# Side-chain swaps in a minibinder for Streptomyces aldoketomutase

The target, aldoketomutase from Streptomyces (possibly one domain of it): MTDLRFDSVRLDVRDMDAAEAFYRDALGFERVFRYDLPDGVIQMMAPGGRPPGVELTMLRDLTPAASPTEHVAFLADDVPSWVERVRRLGYKVEREPFSVEGETMAFVLDPDGHRIELKHYS

The starting minibinder, 93 residues long: MKLRELLKLEDFEEFGDELMELFNEFYEKHGEEDLRVAYLHKGLQFMIDYAKYRVRKTDDPEEKERISREFAEAFVRIFREKLSKEKFEELYN

The target site is a set of strands and loops. Its hydrophobic surface includes Phe33, Tyr35, Leu37, Pro38, Ile42 and Leu59, and its charged residues include Asp7, Asp39, Arg50, Glu55 and Asp61. The binder meets it with helices 3 and 4.

Each mutant is made from, and compared with, the parent sequence, meaning the best binder so far. Every structure and binding effect here is computed, not measured.

## 1. Mutant Y39A

Does Y39A retain, exceed or fall short of the starting design's binding?

Prediction: It falls short. Binder Tyr39, on helix 3, rests against target Val32, Phe33 and Pro51. Alanine keeps the backbone hydrogen bond to target Tyr35 but gives up all that packing, which probably explains the loss.

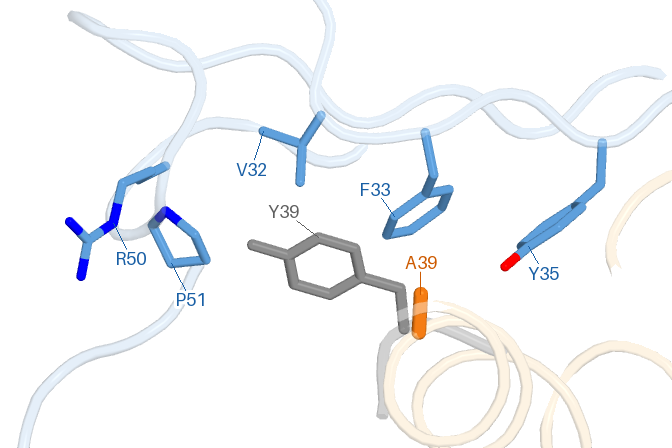
Y39A, with the old side chain gray, the new one orange, and target residues including Val32, Phe33 and Pro51 blue. In every panel, a dashed line is a polar contact in that particular model; a bond that most other predictions lack is treated as absent in the text.

## 2. Mutant F71W

Good or bad for binding: F71W?

Prediction: Good. Binder Phe71, on helix 4, covers target Leu37 and Pro38. Tryptophan keeps both and reaches target Asp39, so the larger ring seems to fit this loop better. Binder Tyr53 also gains a hydrogen bond to target Asp61. This mutant becomes the parent sequence.

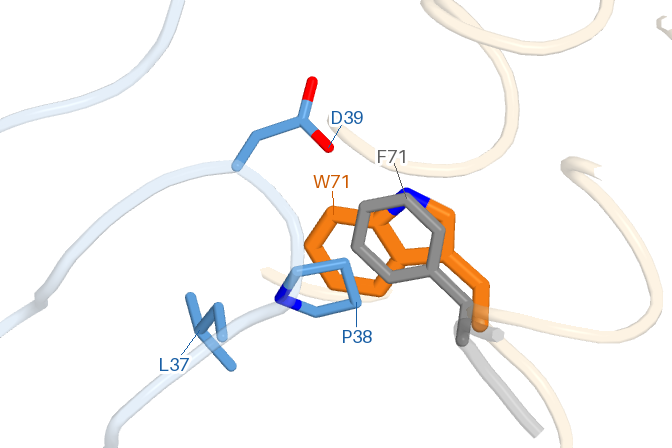
F71W beside target Leu37, Pro38 and Asp39.

## 3. Mutant K42Q, F46W

Say we put K42Q and F46W into the binder. Gain, loss or no real change in binding?

Prediction: A large loss. On helix 3, binder Lys42 forms salt bridges with target Asp7 and Glu55, while binder Phe46 sits against target Arg10, Ile42, Thr57 and Leu59. The mutant has no reliable modelled complex. Lost charge, added bulk or both could be responsible.

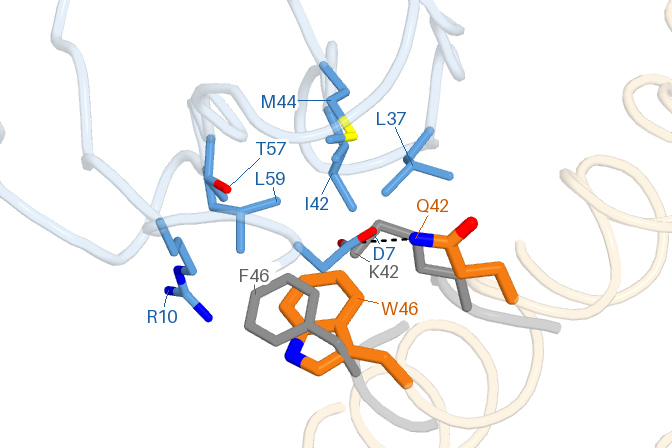
K42Q and F46W with target Asp7, Arg10, Ile42 and Leu59.

## 4. Mutant M47W, W71M

Does a mutant with M47W and W71M match, exceed or fall short of the parent sequence's binding?

Prediction: It falls far short. Binder Met47, on helix 3, touches target Tyr35 and Leu37, and binder Trp71 covers the target loop from Leu37 to Asp39. Exchanging the two side chains leaves the binder's placement uncertain, and this pair alone cannot show which swap is at fault.

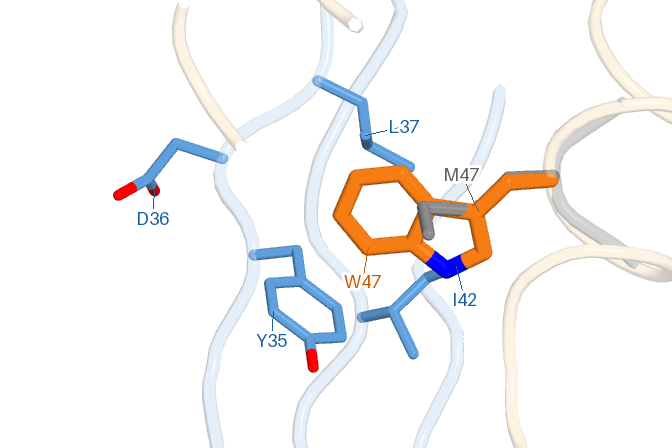
M47W, overlaid on the parent sequence's pose, with target Tyr35, Asp36, Leu37 and Ile42.

## 5. Mutant M47I

Is M47I good or bad for binding?

Prediction: Bad. Isoleucine keeps methionine's contacts with target Tyr35 and Leu37 and adds target Ile42, but binder Phe46 loses touch with target Thr57. The branched side chain may disturb neighbouring packing that flexible methionine accommodates.

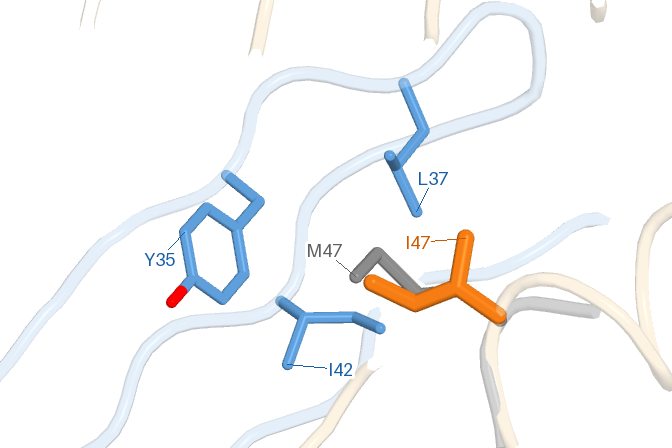
M47I among target Tyr35, Leu37 and Ile42.

## 6. Mutant E70L, I78W

Suppose the binder carries E70L and I78W. Gain, loss or no real change in binding?

Prediction: A large loss. Along helix 4, binder Glu70 leans on target Pro38 and binder Ile78 on target Tyr35. No trustworthy arrangement emerges for the mutant. Tryptophan may crowd the target's tyrosine, but its effect cannot be separated from leucine's.

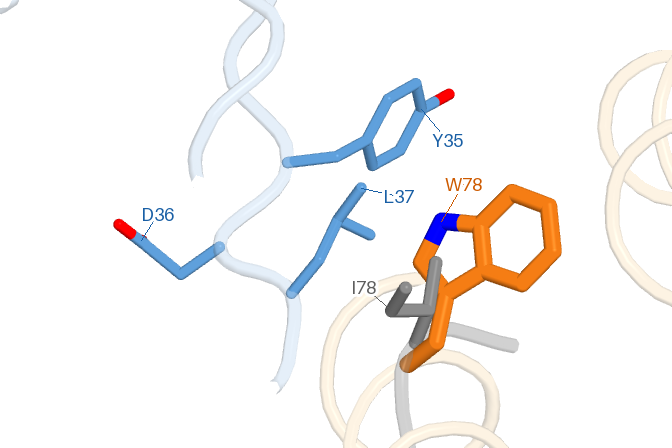
I78W near target Tyr35, Asp36 and Leu37.

## 7. Mutant K82R

Does K82R retain, exceed or fall short of the parent sequence's binding?

Prediction: It roughly retains it. At this helix 4 position, both lysine and arginine hydrogen bond to the backbone of target Arg34 and lie against target Tyr35. Either long, positive side chain appears to serve, although some contacts lapse elsewhere. The parent sequence keeps lysine.

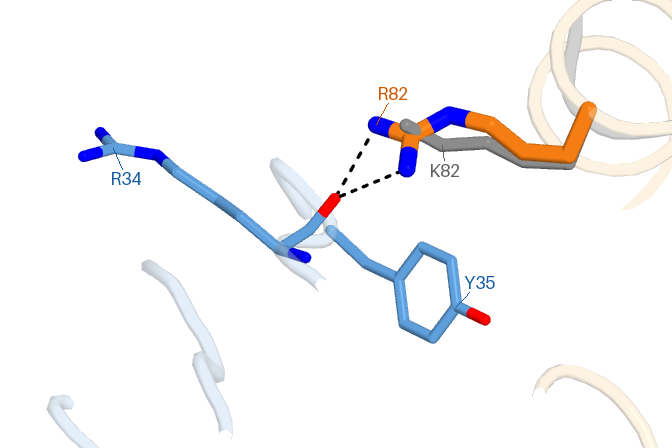
K82R beside target Arg34 and Tyr35.

## 8. Mutant L40F, R54K

Good or bad for binding: L40F together with R54K?

Prediction: Neither. On helix 3, binder Phe40 keeps leucine's packing and backbone hydrogen bond with target Tyr35. Binder Lys54 preserves arginine's salt bridge to target Asp39 and adds one to Asp61, but stops packing against target Asp39 and Arg60. Gains and losses may cancel, and neither swap is carried forward.

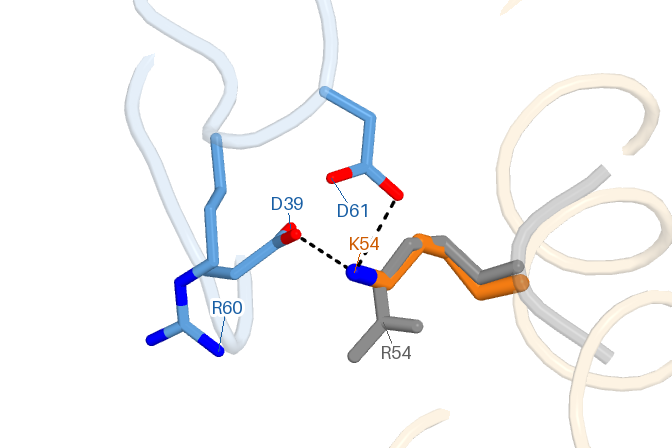
R54K with target Asp39, Arg60 and Asp61.

## 9. Mutant K42H, I78S

Say we introduce K42H and I78S. Does binding rise, fall or hold steady?

Prediction: It falls sharply, and the binder cannot be placed with confidence. Histidine, shorter and mostly neutral, is unlikely to replace binder Lys42's salt bridges with target Asp7 and Glu55. Serine offers target Tyr35 less hydrophobic surface than binder Ile78 does. Either swap could account for the result.

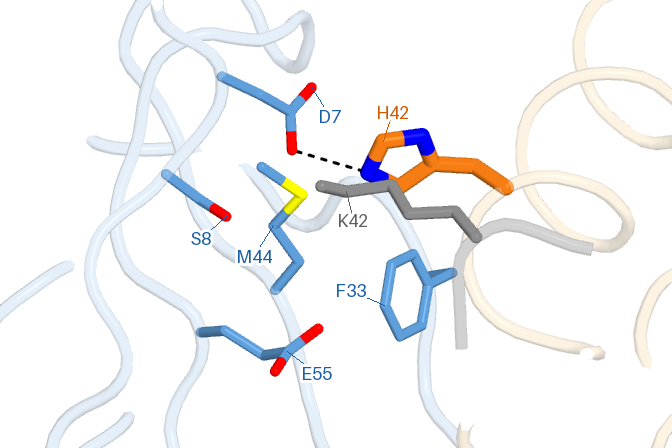
K42H with target Asp7, Ser8, Phe33, Met44 and Glu55.

## 10. Mutant W71M

Does W71M alone match, exceed or fall short of the parent sequence's binding?

Prediction: It falls far short. Without binder Trp71 over target Leu37, Pro38 and Asp39, the modelled complex becomes unreliable. Tryptophan outranks phenylalanine while methionine fares badly, suggesting that this loop favors a broad, flat ring. This swap could by itself explain mutant 4, leaving M47W's effect unknown.

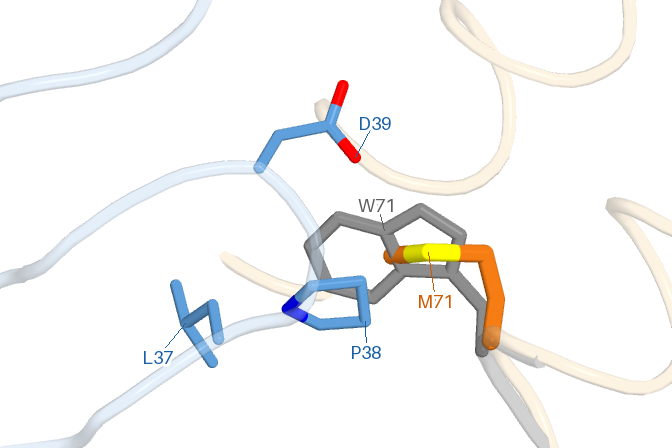
W71M, overlaid on the parent sequence's pose, with target Leu37, Pro38 and Asp39.

## 11. Mutant F46Y, R77Y

Are F46Y and R77Y together good or bad for binding?

Prediction: Very bad. The first adds a hydroxyl to the binder ring lying against target Ile42 and Leu59. The second replaces the helix 4 arginine that hydrogen bonds to the backbone of target Asp36. Burying a polar group or losing that bond might be costly, but there is no dependable structure to consult.

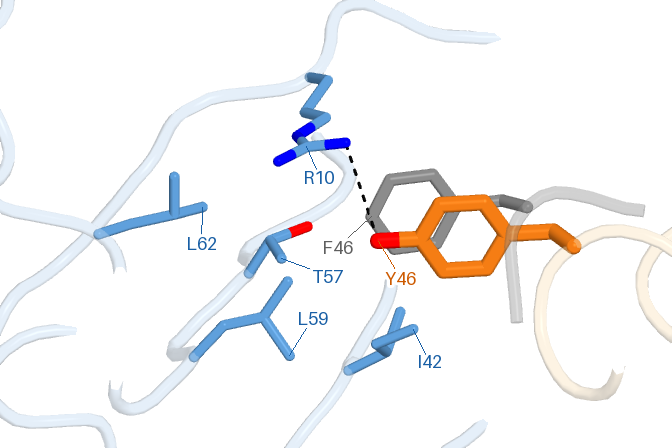
F46Y among target Arg10, Ile42, Thr57, Leu59 and Leu62.

## 12. Mutant Y50F

Suppose we make Y50F. Gain, loss or no real change in binding?

Prediction: No real change. Binder Tyr50, on helix 3, hydrogen bonds to target Asp39 and the backbone of target Arg60. Phenylalanine loses those bonds but still touches target Asp39, Leu59 and Leu62, while binder Trp71 gains a hydrogen bond to that aspartate. The hydroxyl seems dispensable, though the parent sequence keeps it.

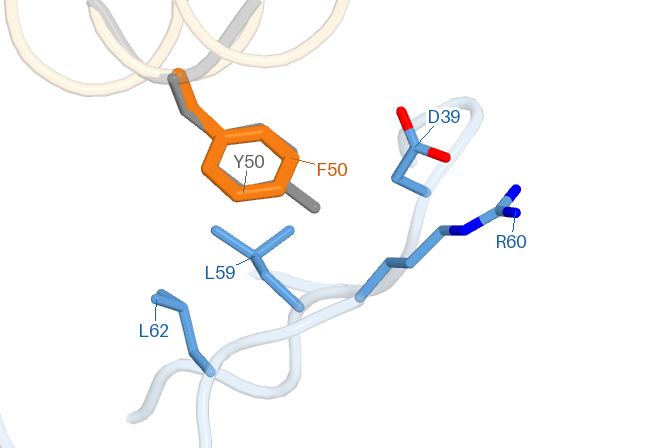
Y50F with target Asp39, Leu59, Arg60 and Leu62.

## 13. Mutant E70H

Does E70H retain, exceed or fall short of the parent sequence's binding?

Prediction: It falls short. Binder Glu70 rests against target Pro38, which histidine only grazes. Glutamate's flexible chain may follow the proline better than a rigid ring does. A new salt bridge from binder Arg54 to target Asp61 apparently fails to compensate.

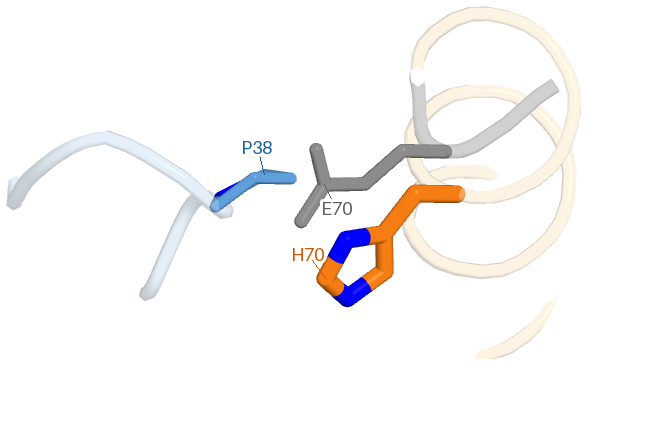
E70H beside target Pro38.

## 14. Mutant F46M

Good or bad for binding: F46M?

Prediction: Very bad. Methionine still reaches target Arg10 and Ile42 but loses phenylalanine's contacts with target Thr57 and Leu59. Binder Tyr50 and Tyr53 also lose their hydrogen bonds to target Asp39 and Asp61, respectively. Phenylalanine's particular shape probably matters, consistent with the paired swaps that put tryptophan or tyrosine here.

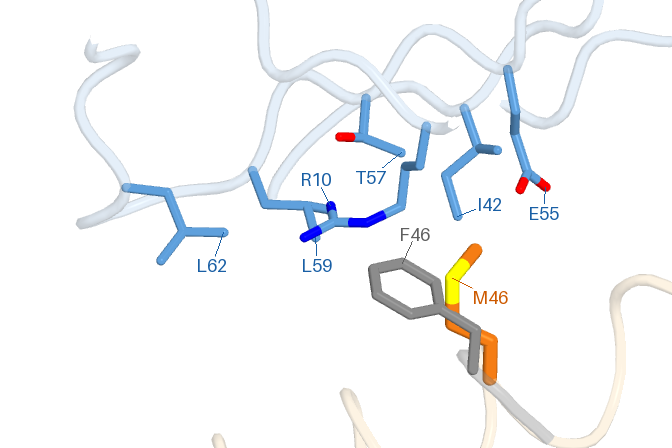
F46M among target Arg10, Ile42, Thr57 and Leu59.

## 15. Mutant L35E, G43S

Say we build L35E and G43S into the binder. Gain, loss or no real change in binding?

Prediction: A large gain. Binder Leu35 and Gly43, both on helix 3, make no consistent contact with the target. Glutamate now forms a salt bridge with target Arg50, and serine nestles against target Tyr35. Charge pairing and gap filling may both help, but neither swap is tested alone. This mutant becomes the parent sequence.

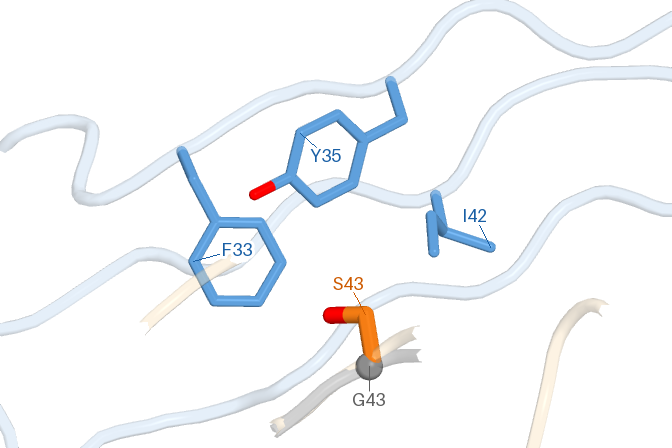
G43S with target Phe33, Tyr35 and Ile42.

## 16. Mutant A74L

Does A74L match, exceed or fall short of the new parent sequence's binding?

Prediction: It falls far short. Binder Ala74, on helix 4, sits against target Pro38. With leucine, the binder has no convincing position on the target, plausibly because this spot has room for little more than a methyl group.

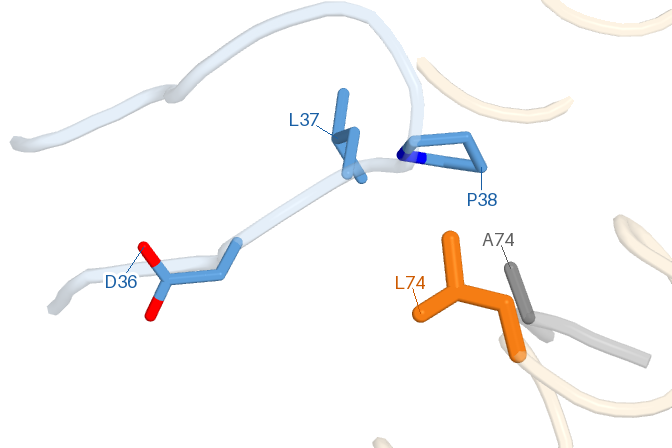
A74L near target Asp36, Leu37 and Pro38.

## 17. Mutant Y39M, E70W

Is Y39M combined with E70W good or bad for binding?

Prediction: Very bad. Binder Met39 keeps tyrosine's contacts with target Val32 and Phe33 but misses target Pro51, while binder Trp70 touches target Pro38 as glutamate does. Binder Lys42 also loses its salt bridge to target Glu55. The missing tyrosine ring echoes Y39A, though either swap may contribute.

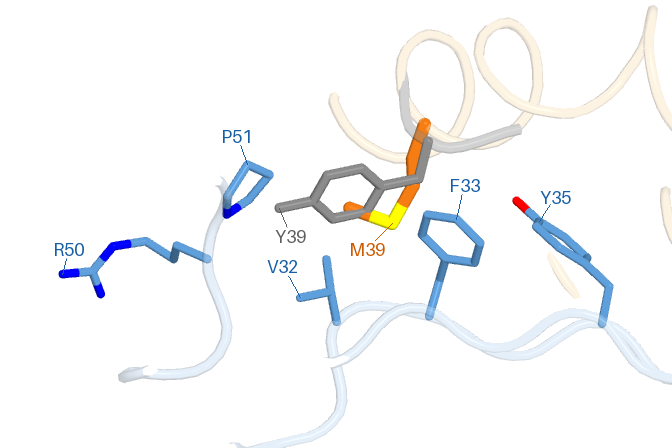
Y39M with target Val32, Phe33 and Pro51.

## What this target wants from a binder

The best design is mutant 15, which carries L35E, G43S and F71W and is predicted to bind far better than the start, through a confidently modelled interface.

Its sequence: MKLRELLKLEDFEEFGDELMELFNEFYEKHGEEDERVAYLHKSLQFMIDYAKYRVRKTDDPEEKERISREWAEAFVRIFREKLSKEKFEELYN

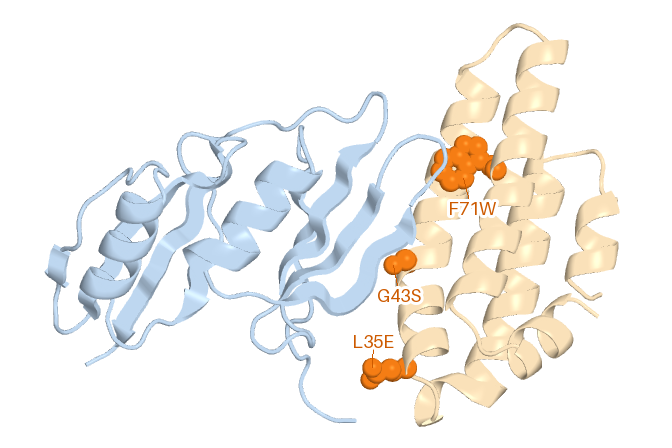
The final complex, with the target pale blue, the binder pale orange and the side chains that differ from the start as orange spheres.

On binder helix 3, the predictions favor tyrosine at 39 against target Val32, Phe33 and Pro51, phenylalanine at 46 against target Arg10, Thr57 and Leu59, and methionine over isoleucine at 47. As a pair, they favor glutamate at 35, facing target Arg50, and serine at 43, against target Tyr35. Lysine at 42 looks worth keeping opposite target Asp7 and Glu55, though it is only replaced in double swaps.

On binder helix 4, they favor a large aromatic ring at 71, small alanine at 74 and glutamate over histidine at 70, all gathered around target Pro38. Support for binder Arg77 and Ile78 again rests on double swaps.

The binder is predicted to tolerate Y50F, K82R and the L40F and R54K pair, without clear benefit. The predictions argue against removing its rings at 39, 46 or 71, crowding position 74 and, more tentatively, neutralizing position 42.